Student: Which surface of the target does the binder cover?

Tutor: A patch of strands and neighbouring loops on a cyclophilin-like domain-containing protein from Actinomycetes, with exposed aromatic side chains among charged and polar ones. Every structure and effect on binding here comes from a prediction model rather than an experiment.

Student: Here is the target: MHDTPIHLIIGDDIVGATVWDTPTGRDLLDRLPVTLTFADFGGQEKVARLDGGLTMEGMPSGDDPEVGDLGYYAPNGVVVLYTGEVGFWNGIARIGRMEGDLSVITEHHDDFTVTIERAG

And here is the starting design, an 85-residue minibinder: MKEELEAFLKEVREAAEKLKSMSPEEKDKAVEETAKRLAKKYPEVSEEVIKNGAGVLPGFPSKLYDDPETAVQDIIRYLYLAALQ

Here is the predicted structure of the unmutated complex.
């Protein structure tokens, strides 16, 4: 019904984000709070494997995410923080958007841990 | 193994470059078909990607893959995304 505010907690930093009311987004919200390890992928994504994956039922077959989006890439079962342009790919679900300055995320070139929780 | 690794890397880089001129549907098919072919052609290299992807390509996340075809698909995608920078 509504978009849901969340926090991405990275050490002492907090990045605000919103999860949209989509089937995949709702599935993610049901998993929160969760702590995941993100790795850089091609300089344009930070990706973290989520045990069990998220449903894609009711989602488009693919999407073209924007910089700053929160996504899910079903073929690998990963939650994605989009930090660059990636183009359209089947299996991408756009599920939300990060707010503000993404430098906290883009400055990580090595793996980093993020705790994801509802903001409210 | 070093000659095979060099040949493998050349082919995945070439495949990634070709993706730049493709439609979304063509990209998905090209990645699938190329990865299938290369995983068969270079089985030992493809297994090394699963075990130690960072040793094959710096920064490649090695823990994401259960099978060689999927790993090779993502090497191609990884190189394509890196080339967009």
């Amino acid at each position: 019904m509504h978009d849901t505010p969340i926090h991405l907690i990275i050490g002492d930093d907090i990045v605000g984000a919103t999860v949209w009311d989509t089937p995949t987004g709702r599935d993610l919200l049901d998993r929160l709070p969760v702590t995941l390890t993100f790795a850089d992928f091609g300089g344009q994504e930070k990706v973290a494997r989520l045990d069990g994956g998220l449903t894609m039922e009711g989602m488009p077959s693919g999407d073209d995410p924007e910089v700053g989006d929160l996504g899910y890439y079903a073929p690998n079962g990963v939650v994605v923080l989009y930090t660059g342009e990636v183009g359209f790919w089947n299996g991408i679900a756009r599920i939300g958007r990060m707010e503000g300055d993404l430098s906290v995320i883009t400055e990580h070139h090595d793996d980093f841990t993020v705790t994801i929780e509802r903001a409210g | 193994m070093k000659e095979e690794l060099e040949a493998f890397l050349k082919e995945v880089r070439e495949a990634a470059e070709k993706l730049k001129s493709m439609s979304p549907e063509e990209k998905d098919k090209a990645v699938e078909e190329t990865a299938k072919r290369l995983a068969k052609k270079y089985p030992e290299v493809s297994e090394e990607v699963i075990k130690n992807g960072a040793g094959v390509l710096p920064g490649f996340p090695s823990k994401l893959y259960d099978d060689p075809e999927t790993a090779v698909q993502d090497i191609i995608r990884y190189l394509y995304l890196a080339a967009l920078q």

How do they meet?

Tutor: The binder's helix 2 lies against the target loop carrying F88, W89 and N90. Helix 4 covers the target's F41 and W89, and a binder loop reaches the target's R49. This is our initial working design, and each variant's mutations are made in the working design of the moment.

Student: Following E6D/D74Y, how does the binder compare with the working design?

Tutor: It is predicted to bind worse. The binder's D74, in helix 4, rests against the target's F41 and hydrogen-bonds to N76, while E6 in helix 1 makes no steady contact. The variant has no reliable placement. Tyrosine may crowd the site, but the two mutations cannot be separated.

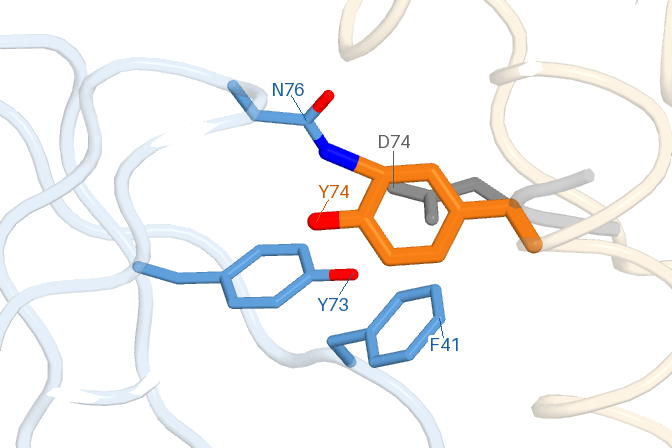
D74Y near the target's F41, Y73 and N76, with the old side chain gray, the new one orange and target residues blue. Each close-up shows one of several predicted models, with close polar atoms joined by dashes; the text counts only contacts that most of the models share.

Student: What does L64D/Y80W do to the interaction?

Tutor: It loosens it in the prediction, leaving the binding position uncertain. The binder's loop residue L64 has a backbone hydrogen bond to the target's R49, and Y80 in helix 4 leans on the target's W89. Either the new charge or the larger ring could be responsible.

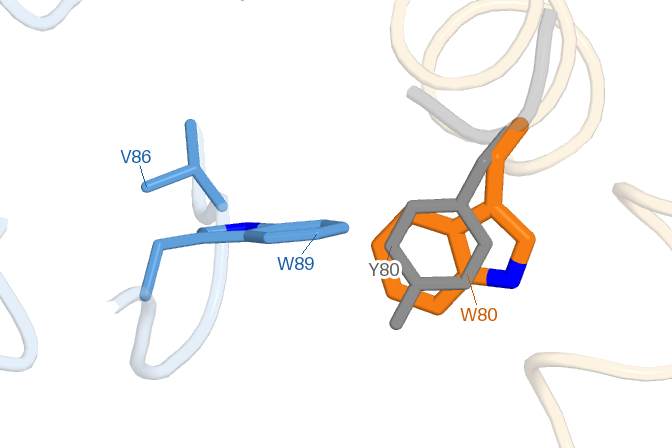
Y80W by the target's V86 and W89, with the variant laid onto the earlier design's pose.

Student: Does P61V raise binding?

Tutor: No, it lowers predicted binding. The binder's loop residue P61 touches the target's F41, and with valine no dependable arrangement emerges. Both are nonpolar, so proline's shape or backbone restraint may be what matters.

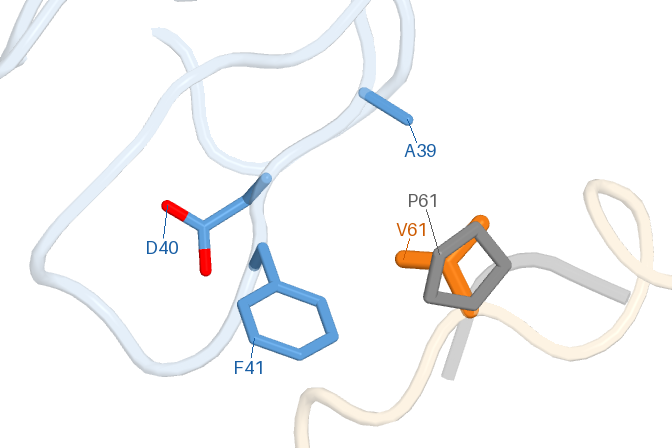
P61V beside the target's A39, D40 and F41.

Student: Is L64A a neutral mutation?

Tutor: Yes, it is computed to be neutral, so the working design stands. Alanine keeps the hydrogen bond to the target's R49, which needs only the backbone, and the binder's L81 gains contact with the target's G42. The leucine side chain seems to contribute little in this design.

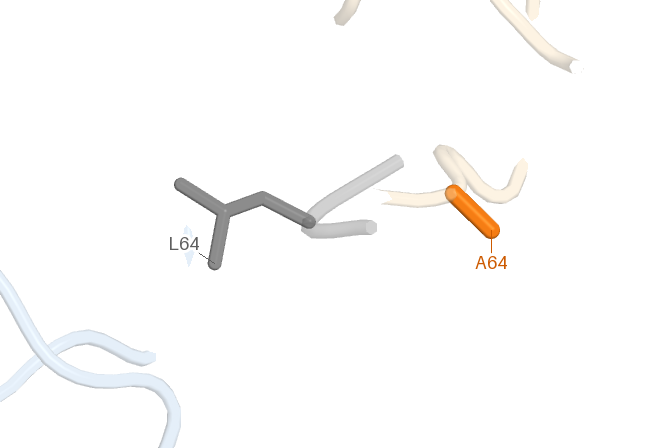
L64A, with the old binder laid onto the new pose and no target residue close enough to draw.

Student: In which direction does P61M push binding?

Tutor: Downward, the model says. Proline's contact with the target's F41 gives way to an uncertain placement of the binder. Flexible methionine fails to replace it, as branched valine does, which again suggests the ring helps shape this loop.

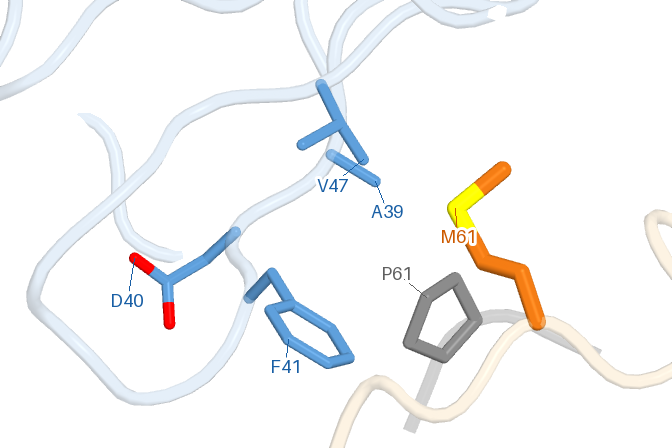
P61M near the target's A39, D40, F41 and V47.

Student: True or false: D74G/L79I would boost affinity.

Tutor: True, predicted affinity rises greatly, and this becomes the working design. Glycine gives up the hydrogen bond to the target's N76 and only grazes F41. Meanwhile the binder's L64 gains contact with F41, and L81 with the target's Q44 and E45. Removing a charged side chain beside an aromatic ring may let the surfaces settle together. Position 79, also in helix 4, makes no steady contact with either side chain, but could act indirectly, so the credit remains shared.

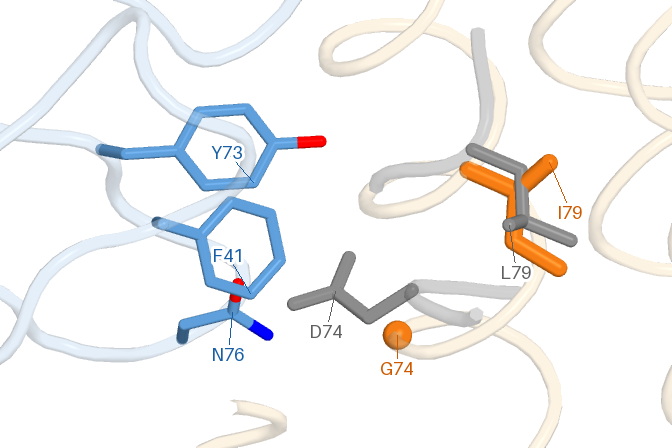
D74G/L79I, with the target's F41, Y73 and N76.

Student: How does the binder compare after V31I?

Tutor: It is expected to bind better, and V31I joins the working design. Valine in helix 2 has no steady target contact, whereas the slightly longer isoleucine reaches the target's W89. That nonpolar contact apparently outweighs some losses: the binder's K27 drops its hydrogen bond to the target's F88 backbone, D28 its packing with N90, and L64 its contact with the target's V78.

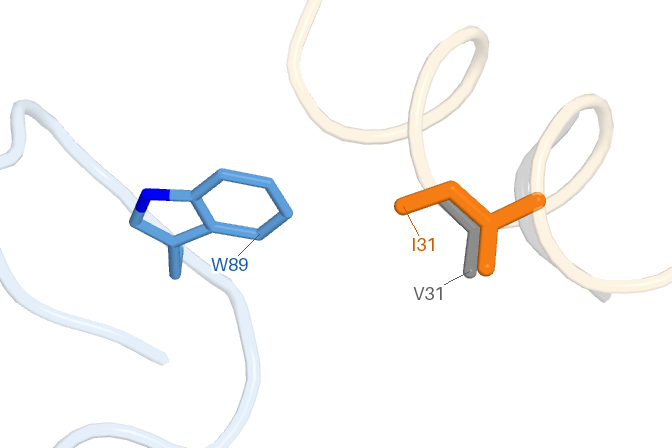
V31I beside the target's W89.

Student: What does R77K do to the interaction?

Tutor: It loosens the modelled interaction. The binder's R77, in helix 4, lies among the target's F41, Y73 and W89 and forms a salt bridge with E45. Lysine still touches F41 and W89 and hydrogen-bonds to Y73, but the salt bridge is gone. Positive charge alone seems insufficient without arginine's reach and flat tip.

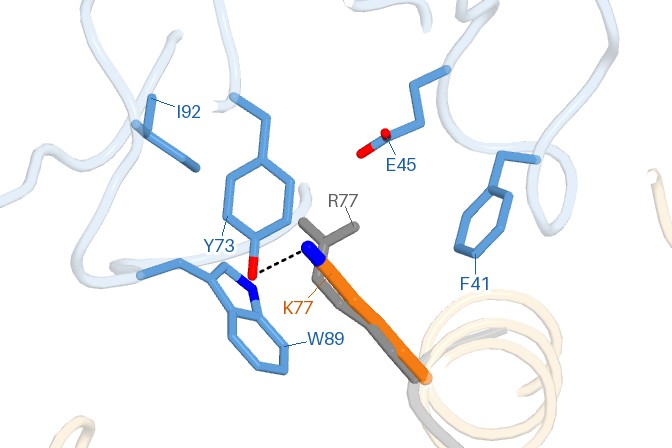
R77K among the target's F41, E45, Y73, W89 and I92.

Student: Does I31R/Y78A raise binding?

Tutor: No, predicted binding falls sharply, and the binder finds no convincing position. Arginine puts a charge where isoleucine meets the target's W89, and alanine removes the helix 4 ring that covers the target's F41 and G42. Either could hurt.

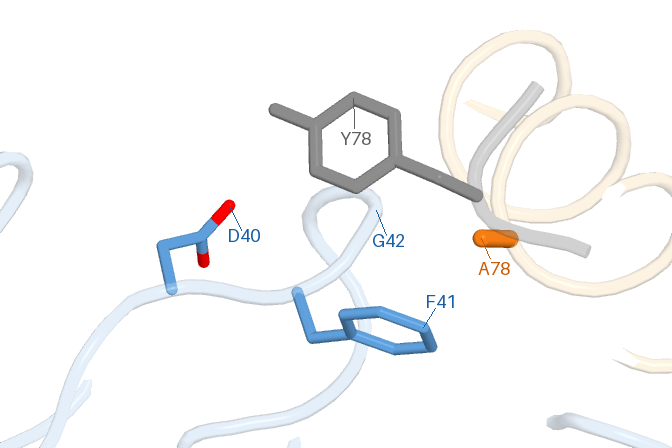
Y78A near the target's D40, F41 and G42.

Student: Is P61D/A82L neutral?

Tutor: No, it is predicted to be highly detrimental. The binder's P61 now rests against the target's A39 and F41, whereas aspartate only brushes A39. In helix 4, A82 shares a backbone hydrogen bond with the target's G42; leucine keeps the contact but loses that bond, perhaps by holding the backbones apart. The binder's K63 gains a backbone hydrogen bond to the target's R49, evidently too little compensation. Neither mutation can be singled out.

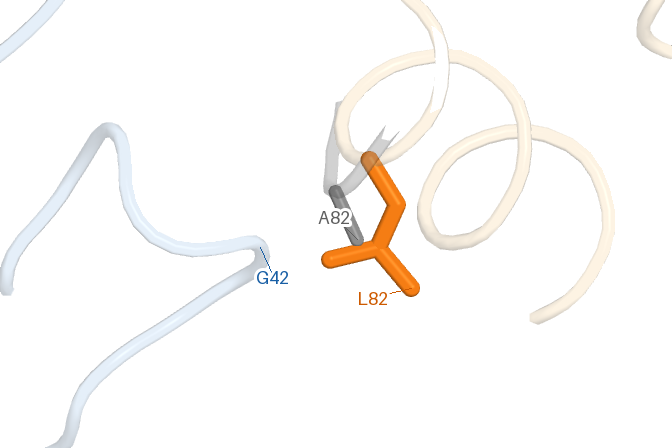
A82L beside the target's G42.

Student: Which way does T70Q push binding?

Tutor: Nowhere; predicted binding stays put, as does the working design. Neither threonine nor glutamine at this helix 4 position touches the target steadily, which probably explains why the polar swap matters so little.

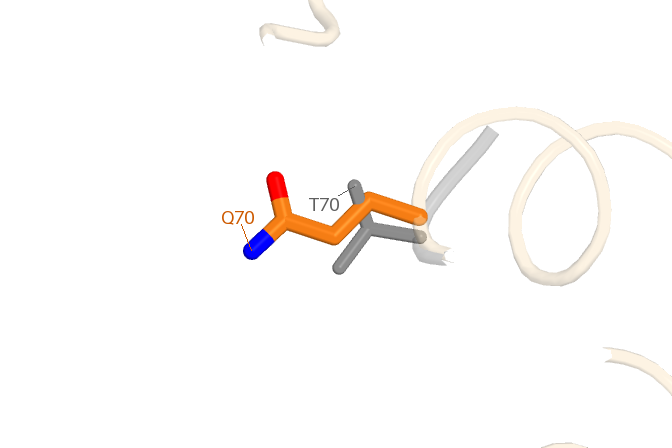
T70Q, with no target residue close enough to draw.

Student: True or false: Y78I would boost affinity.

Tutor: False, computed affinity drops steeply. The binder's tyrosine lies over the target's F41 and G42, and with isoleucine the complex cannot be placed reliably. A branched, nonpolar side chain seems a poor substitute for tyrosine's broad ring and hydroxyl.

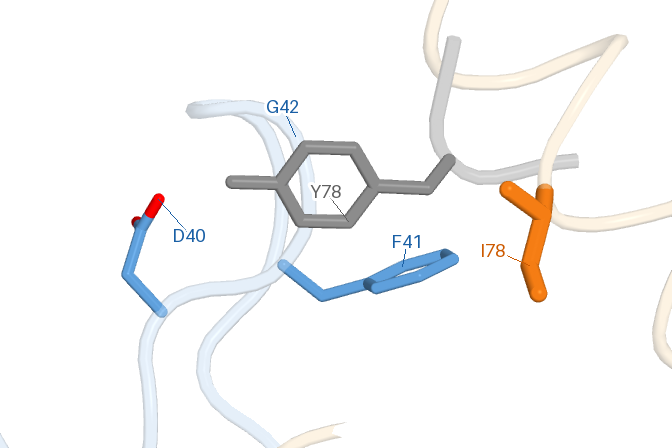
Y78I near the target's D40, F41 and G42.

Student: Following L81H, how does the binder compare?

Tutor: It is predicted to bind far worse, with no trustworthy placement. The binder's L81, in helix 4, nestles among the target's F41, E45 and V86. Histidine is flat and more polar, and plausibly fits poorly against the two nonpolar neighbours.

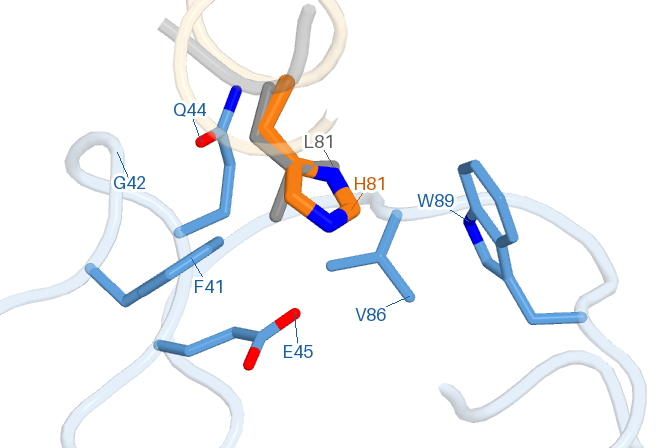
L81H among the target's F41, G42, Q44, E45, V86 and W89.

Student: What does L64F/Q85R do to the interaction?

Tutor: It greatly loosens the predicted interaction. The binder's L64 now touches the target's F41 and V47 as well as bonding to R49. Phenylalanine contacts the target's A39, V47, R49 and V78, but loses F41 and that backbone hydrogen bond. The binder's terminal Q85 hydrogen-bonds to the target's G43 backbone, while arginine merely skims G42 and Q44.

Elsewhere the binder's F60 reaches the target's F41, but L81 leaves E45 and A82 separates from G42. The interface appears to shift, through either mutation or both.

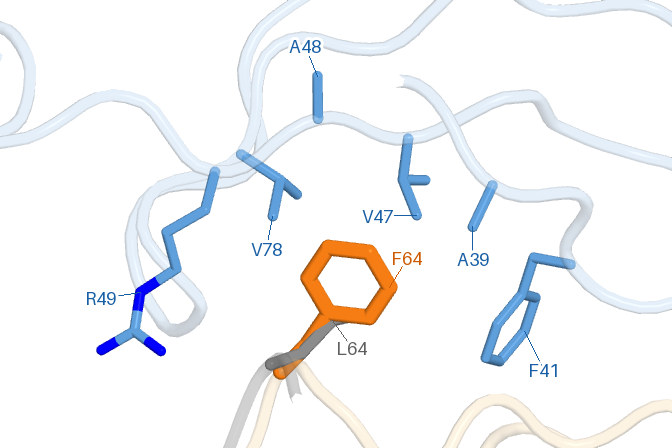
L64F among the target's A39, F41, V47, R49 and V78.

Student: Does G74I raise binding?

Tutor: No, it lowers it greatly in the model. Isoleucine presses against the target's F41 and N76, where glycine hardly touches F41. Yet the binder's L64 loses its hydrogen bond to the target's R49, and L84 loses contact with the target's V86. Bulk here may prop the binder away, which would also fit the earlier tyrosine and glycine variants.

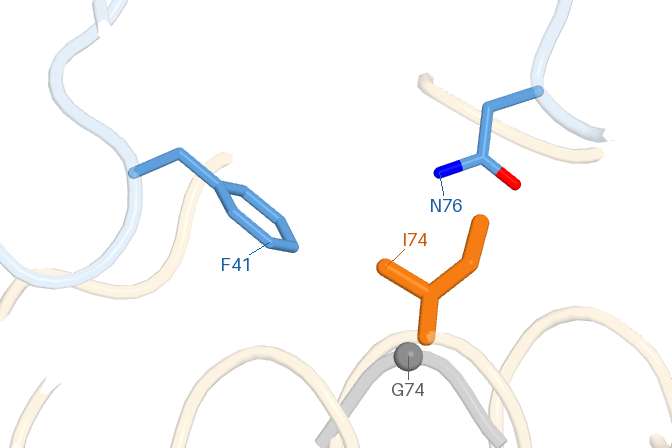
G74I beside the target's F41 and N76.

Student: Is K63Q neutral?

Tutor: Yes, neutral by prediction, so it is not carried forward. The binder's loop lysine only grazes the target's R49, and glutamine lightly brushes A39, R49 and D111. Such glancing contacts seem to make the charge unimportant.

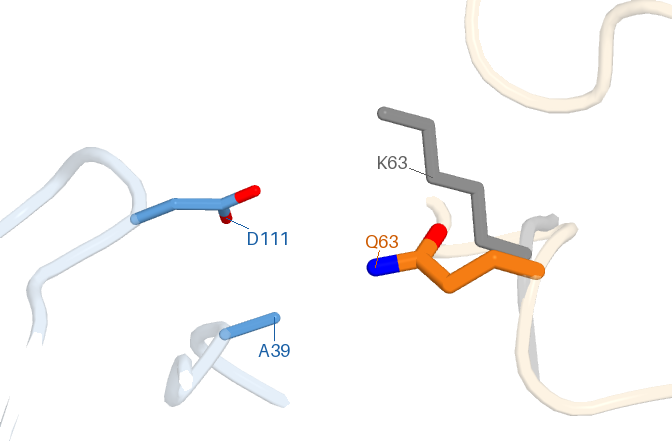
K63Q near the target's A39 and D111.

Student: In which direction does Y78F push binding?

Tutor: Steeply downward in the prediction, with no dependable binding position. Phenylalanine keeps the ring that lies against the target's F41 and G42, and removes only the hydroxyl. That group therefore seems important, although it shows no hydrogen bond to the target and the contacts do not explain why.

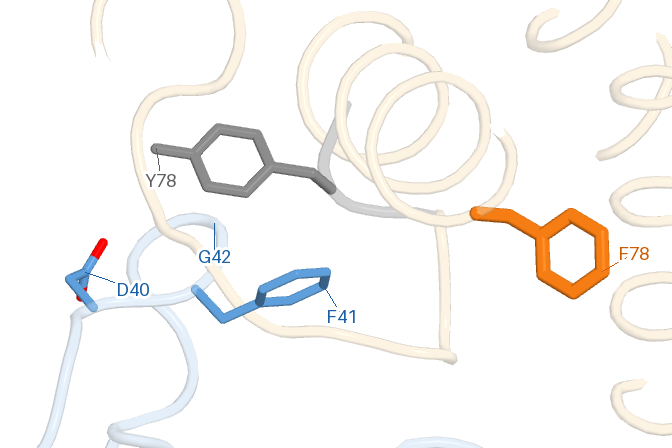
Y78F by the target's D40, F41 and G42, with the variant laid onto the earlier design's pose.

Student: True or false: E25K/L81M would boost affinity.

Tutor: False, expected affinity goes far down. The binder's position 25, in helix 2, only brushes the target's N90 with either charge. Methionine keeps leucine's contacts with the target's F41, E45 and V86 and adds W89. The binder's K27 regains its bond to the target's F88, G59 forms a backbone hydrogen bond with G42, and F60 meets F41.

However, the binder's R77 loses the target's F41, and A82 loses both its bond and its packing with G42. Methionine may displace helix 4, though E25K cannot be excluded.

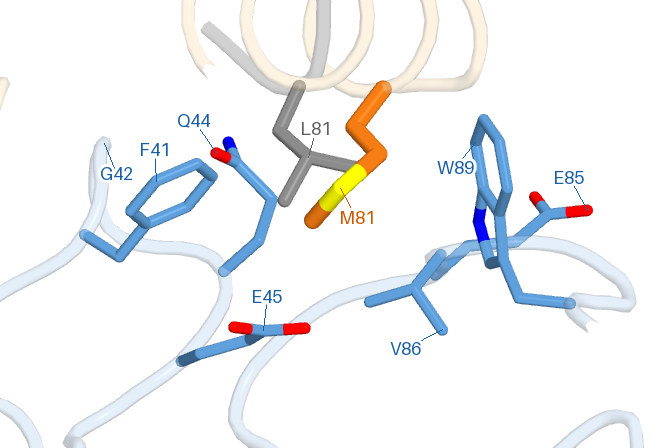
L81M among the target's F41, G42, Q44, E45, V86 and W89.

Student: Which design is best overall?

Tutor: The one carrying V31I/D74G/L79I, which has a confidently modelled interface and is predicted to bind far better than the start. Its sequence is: MKEELEAFLKEVREAAEKLKSMSPEEKDKAIEETAKRLAKKYPEVSEEVIKNGAGVLPGFPSKLYDDPETAVQGIIRYIYLAALQ

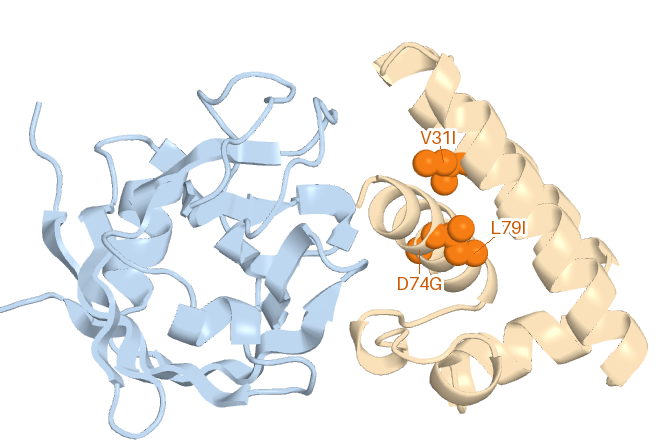
The whole final complex, with the target pale blue, the binder pale orange and side chains that differ from the start as orange spheres.

Student: So what does this target want from a binder?

Tutor: The predictions favor close cover of the target's F41 and W89. Around F41, they favor proline at binder position 61, tyrosine with its hydroxyl at 78, leucine at 81 and room at 74, where glycine arrives together with I79. Isoleucine at 31 reaches W89, alongside the binder's K27 and Y80. Arginine at 77 spans both rings and pairs with the target's E45.

At the edges, the favored design keeps backbone hydrogen bonds from the binder's L64 to the target's R49 and from the small A82 to G42, plus a salt bridge from the binder's D66 to R49. Binder positions 63 and 70 tolerate glutamine.

The predictions argue against bulk at 74, lysine at 77, histidine at 81 and the replacements tried at 61 and 78. They also caution against larger side chains whose new contacts come at the cost of those backbone bonds.